Single-residue changes in a minibinder against a NarL/FixJ family response regulator

A tyrosine on one of the target's strands marked the binding site, pairing backbone to backbone with the binder's first strand. The target was a DNA-binding NarL/FixJ family response regulator from Rhodothermales, possibly a single domain of it. All structures and binding outcomes described here were computed, not measured.

Target sequence: MPDQSTTHIQTFLVDDHPAILEAIRNRIDDTLDVEVCGMATSSDEAFRKIEDMEPDTAVVDISLEDAHGLDLVQNLQSQCPEVQVVVYSMYDEMVYAERAIQAGASGYLMKDQPTEDLIEAIRVVDGGRSS

Starting binder, 79 residues: QSLRDRVRLWFVFKKKPGAKPPIRRIIPRFLNEDGEEVLVTVIIADGEEQEVRLRVGGEATVPLSDDYQLIIRYRRRPQ

Modelled complex:
């Protein structure tokens, strides 16, 4: 163990593309400090599972087919405020980052960035929990 | 083509869970035609304004208050 904690950052993934979920899971599985605790492919499924599981962090794609992903972010902020939300999106940050942050997101990055950048975002938002 | 099409901003807050950063606006603007530099203007709820200048590959930490830090990275988009 590199520090006094044996606990992994519990991360929930939300995306309606199973191939993306699996790619993110595979990269997270190679880490020593981040763990995927669940996945969902719709906003309704995500909200119920996250409410039940109370992960440390949720990675949310805002282009979900069955609902507007920004509504999910806002609902999580209201009902599950301990969950830090990182938006991982195909939408241009020049247009959508402000909206996501105003909805309650703790991070915004685009999916065309390396998965390592997502993992670092997860670590940074979780680090705020201890300060 | 231009660097503008090949660059991305990464925004992450370091804050306690449940704390809502008091952000009203985040306004990125390229400072030159090739996108080598970006200016990010952050306006918080009380109207205070902070500006951050970044070059490609750069990172900045913006202290918004005692409880909120915004971390911004300006990165080249992978091919």
């Amino acid at each position: 163990m590199p520090d006094q904690s044996t606990t992994h950052i519990q991360t929930f993934l939300v995306d309606d593309h199973p191939a993306i979920l699996e790619a993110i899971r595979n990269r997270i599985d190679d880490t020593l400090d981040v763990e995927v605790c669940g996945m969902a492919t719709s906003s309704d499924e995500a909200f119920r599972k996250i409410e039940d599981m109370e992960p440390d962090t949720a990675v949310v794609d805002i282009s979900l087919e069955d609902a507007h992903g920004l509504d999910l972010v806002q609902n999580l902020q209201s009902q599950c405020p301990e969950v830090q939300v990182v938006v991982y999106s195909m939408y241009d940050e020049m247009v959508y980052a402000e909206r996501a942050i105003q909805a309650g997101a703790s991070g915004y990055l685009m999916k065309d960035q390396p998965t390592e950048d997502l993992i670092e975002a997860i670590r940074v938002v979780d680090g705020g929990r201890s300060s | 083509q231009s660097l503008r099409d090949r660059v991305r901003l990464w925004f992450v807050f370091k804050k306690k869970p449940g704390a809502k950063p008091p952000i009203r606006r985040i306004i990125p603007r390229f400072l030159n035609e090739d996108g080598e530099e970006v200016l990010v203007t952050v306006i918080i709820a009380d109207g205070e304004e902070q500006e951050v200048r970044l070059r490609v590959g750069g990172e900045a930490t913006v202290p918004l208050s005692d409880d909120y830090q915004l971390i911004i990275r300006y990165r080249r988009r992978p091919q």

Each variant carried one change to the binder and was compared with the parent, the best design up to that point.

(1) F to W at position 13. In the first strand, F13 lay against target I101 and S106 and shared backbone hydrogen bonding with S106. With this change, predicted binding suffered. W13 kept those interactions and also reached target A105, so the contacts offered no clear cause, though the indole may have been too bulky. The parent was retained.

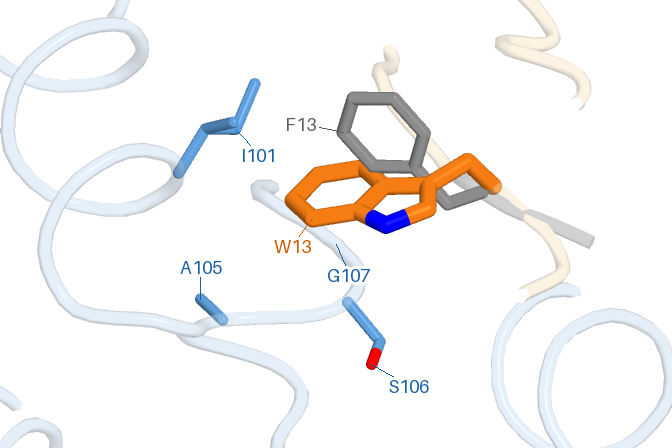
F to W at position 13 beside target I101, A105 and S106, with the old side chain gray, the new one orange and target residues blue. The close-ups each come from a single predicted structure, whose polar contacts are dashed; the discussion ignores those that don't recur across predictions.

(2) W to G at position 10. W10, also in the first strand, rested on target L109, E120 and A121 and hydrogen-bonded to the D117 backbone. The change amounted to an upgrade in predicted binding. G10 only grazed target Y108, which suggested that accommodating the large ring had cost more than its contacts repaid. This variant became the parent.

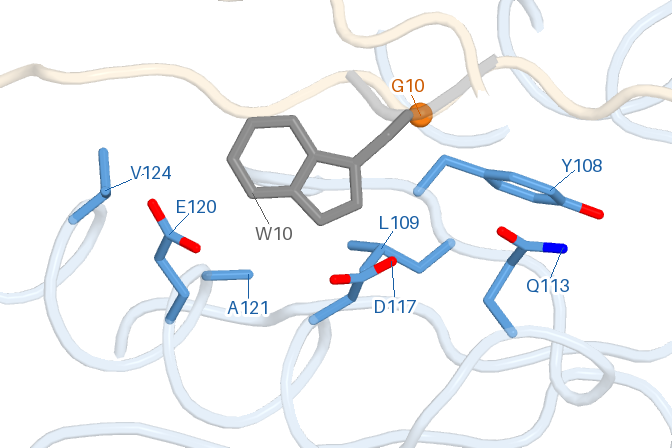
W to G at position 10, with target Y108, L109, D117, E120 and A121.

(3) R to H at position 8. First-strand R8 contacted target M110, D112 and Q113, forming a salt bridge with D112. The variant was predicted to bind less strongly than the parent. H8 touched the same residues without the bridge, probably because histidine is shorter and mostly uncharged. Binder R4 also lost its bridge to target D92. The change was discarded.

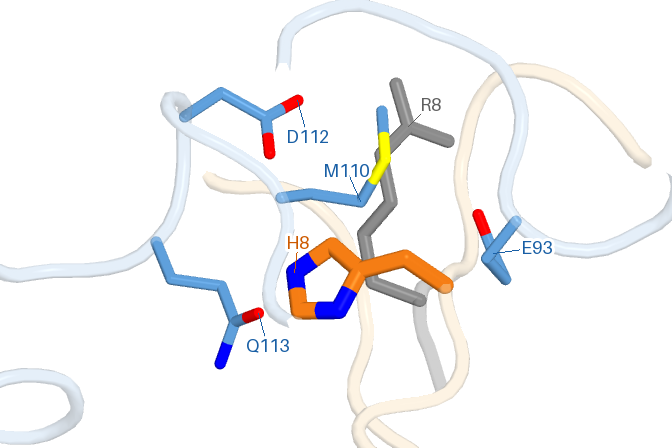
R to H at position 8, with target M110, D112 and Q113.

(4) F to V at position 13. F13 again began against target I101 and S106. The valine form was predicted to grip the target more tightly. V13 preserved both contacts and the backbone pairing. Together with the tryptophan result, this suggested that a compact side chain fitted best, perhaps helped by valine's preference for strands. The change was carried forward.

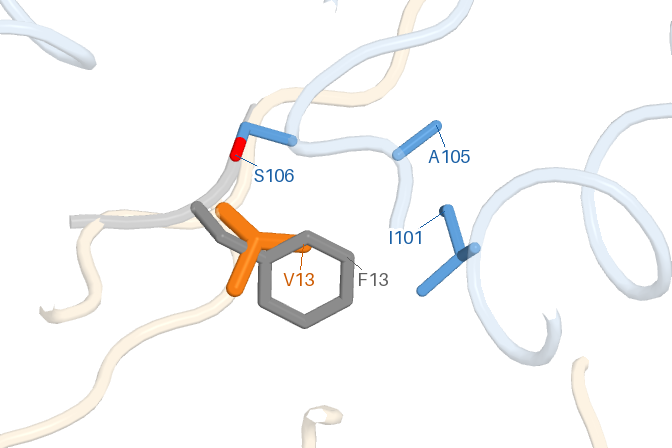
F to V at position 13, with target I101, A105 and S106.

(5) K to P at position 14. First-strand K14 lay over target G127 and G128. The variant showed essentially unchanged binding in the model. P14 met target V124 instead. Elsewhere, gains such as a salt bridge from binder R75 to target D117 may have offset losses such as the hydrogen bond from binder K15 to target S106. The parent stayed.

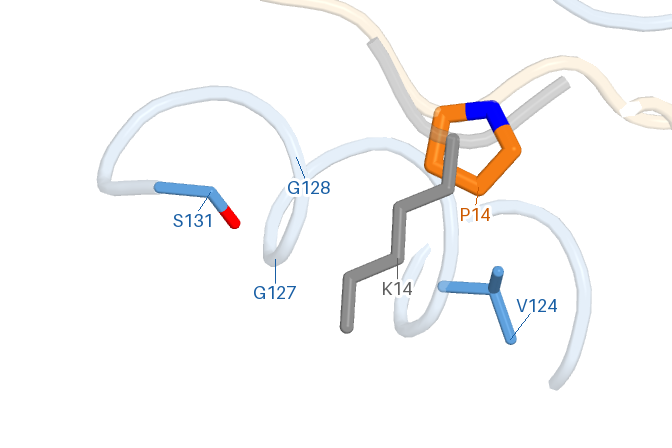
K to P at position 14, with target V124, G127 and G128.

(6) G to Q at position 10. G10 had only marginal contact with target Y108. On substitution, predicted binding improved. Q10 lay against target L109 and D117 and hydrogen-bonded to Q113 and D117. Its slender, neutral side chain apparently satisfied these polar neighbors without tryptophan's bulk, although contacts elsewhere shifted too. This became the new parent.

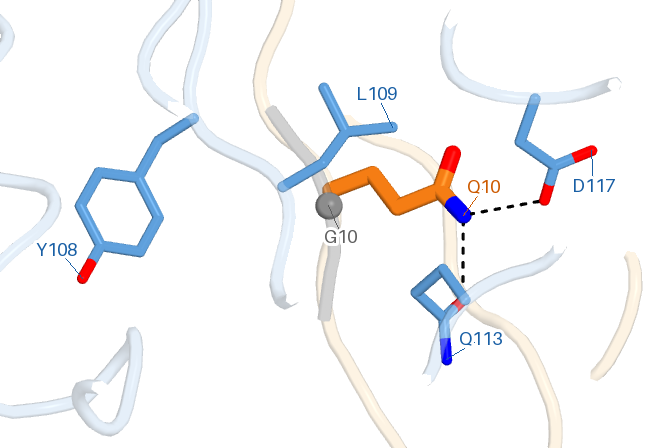
G to Q at position 10, with target L109, Q113 and D117.

(7) Q to R at position 10. Q10 touched target L109 and hydrogen-bonded to Q113 and D117. The model treated the change as a downgrade to binding. R10 extended to target A121, formed a salt bridge with E120 and bonded to the D117 backbone, but lost the Q113 bond. The new charge pair seemingly could not replace glutamine's fit, and Q10 was kept.

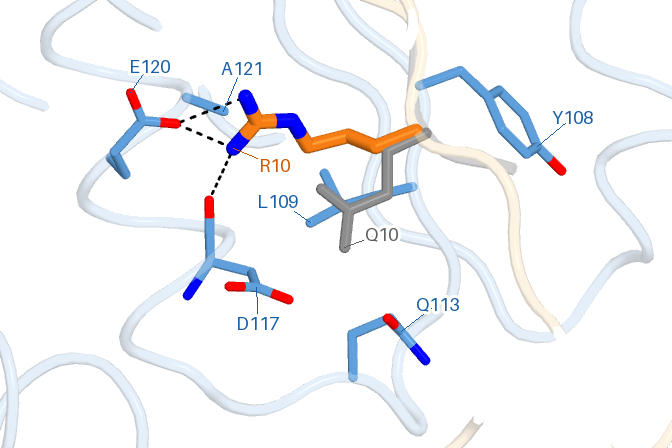
Q to R at position 10, with target Q113, D117, E120 and A121.

(8) R to N at position 8. R8 ran alongside target M110 and Q113 and paired with the charge of D112. This variant was predicted to bind far less strongly than the parent. N8 hydrogen-bonded to target E93 but no longer reached D112, and binder R4 lost its salt bridge to E93. The missing charge pairs were the likely cause. The change was dropped.

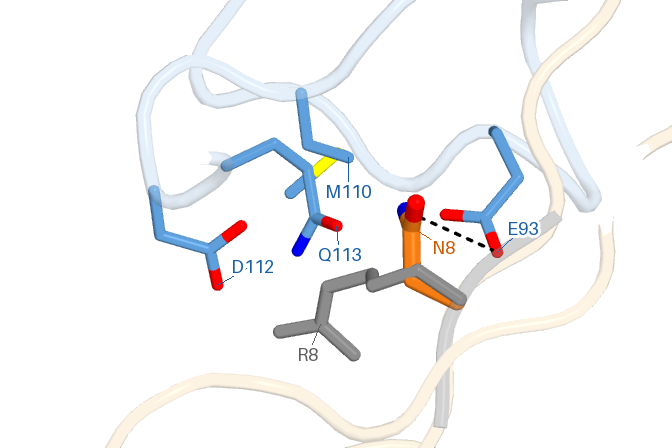
R to N at position 8, with target E93, M110, D112 and Q113.

(9) R to W at position 25. In the second strand, R25 lay against target E98 and formed a salt bridge with it. The tryptophan form had a much weaker predicted grip. W25 scarcely met E98, presumably because a neutral ring could replace neither arginine's charge nor its flexible reach. R25 was retained.

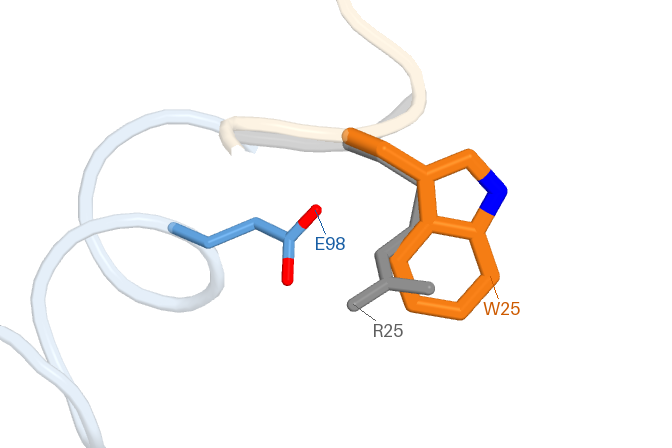
R to W at position 25, with target E98.

(10) R to Y at position 8. R8 supplied the contacts with target M110, D112 and Q113. The variant showed poorer computed binding. Y8 still touched Q113 and hydrogen-bonded to target D117, but left M110 and D112. As with histidine and asparagine, the lost D112 salt bridge probably mattered. The parent stood.

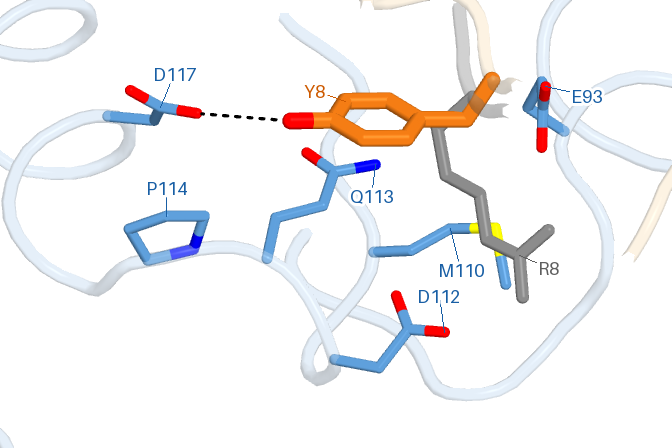
R to Y at position 8, with target M110, D112, Q113 and D117.

(11) R to Y at position 76. R76, in the sixth strand, only brushed target Q113. Predicted binding was largely unaffected. Y76 was similarly remote, consistent with a position at the margin of the interface. The change was not adopted.

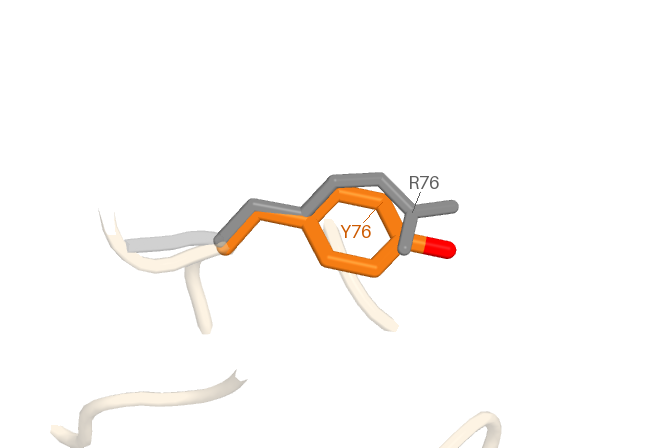
R to Y at position 76, with no target residue near enough to be drawn.

(12) Q to W at position 10. Q10 sat against target L109 and hydrogen-bonded to Q113 and D117. Restoring the original residue was a step down in predicted binding. W10 spread across L109, D117, E120 and A121 and bonded to the D117 backbone, but not to Q113. Like arginine, it reached further without benefit, again suggesting excess bulk. Q10 remained.

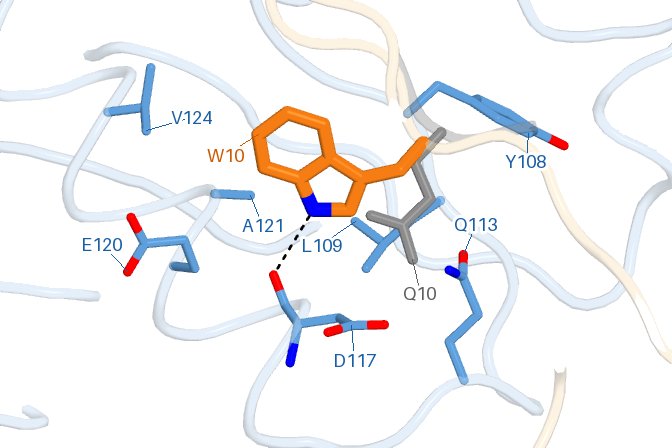
Q to W at position 10, with target L109, Q113, D117, E120 and A121.

(13) F to Y at position 11. First-strand F11 contacted target E93, A97 and I101 and paired with the Y108 backbone. The variant was predicted to bind about as strongly as the parent. Y11 kept the pairing and the A97 and I101 contacts, exchanging E93 for side-chain contact with Y108. The shared aromatic ring probably did most of the work. F11 was kept.

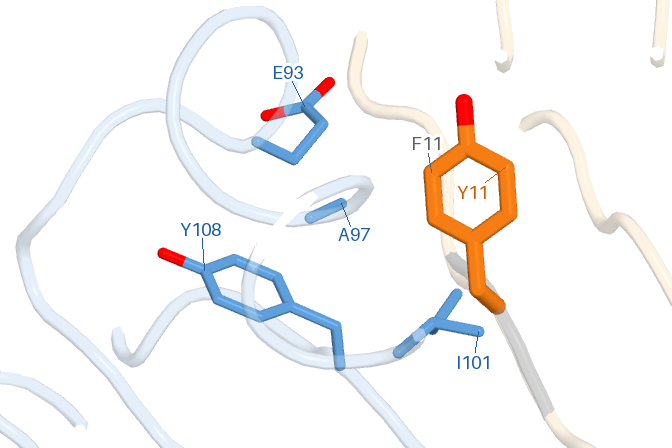
F to Y at position 11, with target E93, A97, I101 and Y108.

(14) K to L at position 15. First-strand K15 hydrogen-bonded through its backbone to target Q84 and through its side chain to the G104 backbone. The leucine form held the target less tightly in the model. L15 kept only the Q84 bond, and binder P21 and I23 lost interactions with target Q102. The absence of a side-chain hydrogen-bond donor plausibly contributed. The change was discarded.

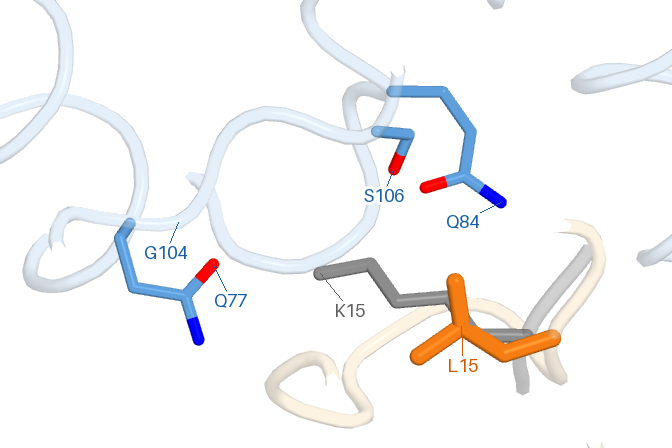
K to L at position 15, with target Q84 and G104.

(15) Q to N at position 10. Q10 reached past target L109 to bond with Q113 and D117. The variant showed poorer predicted binding. N10 touched only L109, suggesting that the same amide, one methylene shorter, could not reach those partners. The parent was retained.

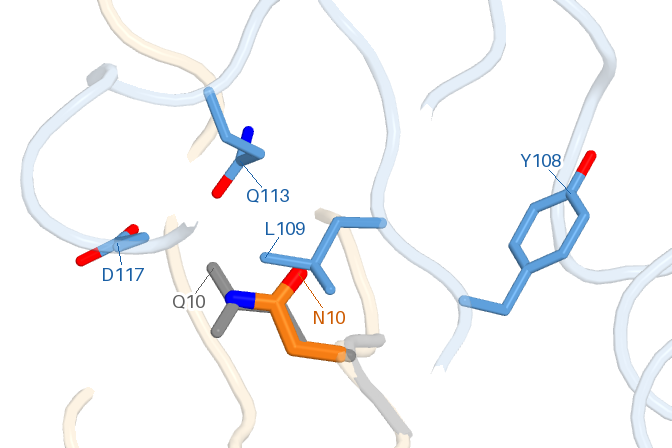
Q to N at position 10, with target L109, Q113 and D117.

(16) K to R at position 15. K15 bonded to target Q84 and the G104 backbone. Predicted binding stayed about level. R15 kept the G104 bond and traded Q84 for target Q77 and S106. Unlike leucine, it remained a long, positive hydrogen-bond donor, which probably explained the tolerance. K15 was kept.

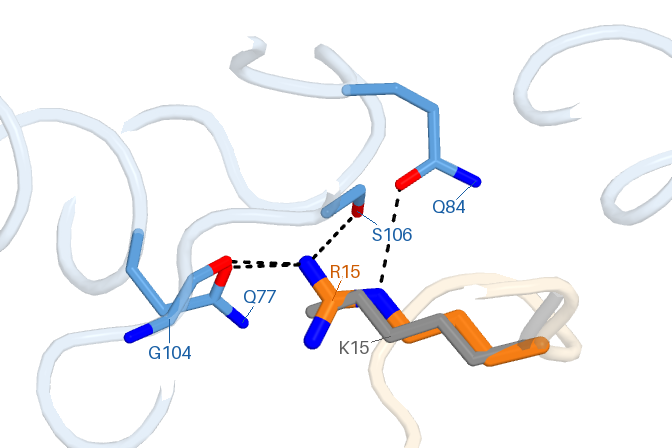
K to R at position 15, with target Q77, Q84, G104 and S106.

The best design overall was variant 6, which combined F to V at position 13 with W to Q at position 10, reached by way of glycine. It was predicted to bind far better than the starting design, and its interface was modelled with confidence.

Final binder: QSLRDRVRLQFVVKKKPGAKPPIRRIIPRFLNEDGEEVLVTVIIADGEEQEVRLRVGGEATVPLSDDYQLIIRYRRRPQ

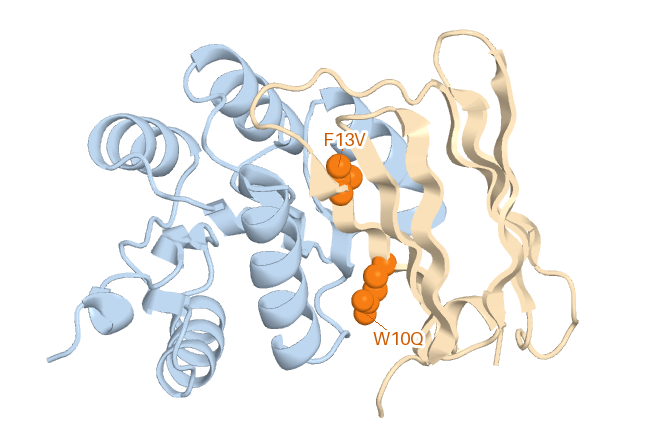
The final complex, with the target pale blue, the binder pale orange and the side chains that differ from the start as orange spheres.

The predictions favored a binder strand that paired with target S106 and Y108 through positions 13 and 11. Along it, they favored compact valine at 13, an aromatic ring at 11 against target A97 and I101, and glutamine at 10 to reach target Q113 and D117. Flanking positions called for positive side chains: arginine at 8 for target D112, arginine at 25 for target E98, and lysine or arginine at 15 for the target G104 backbone. Positions 14 and 76 tolerated the one replacement tried at each. The predictions argued against bulky side chains at 10 and 13, an amide too short to reach its partners at 10, and loss of the positive side chain at 8, 15 or 25.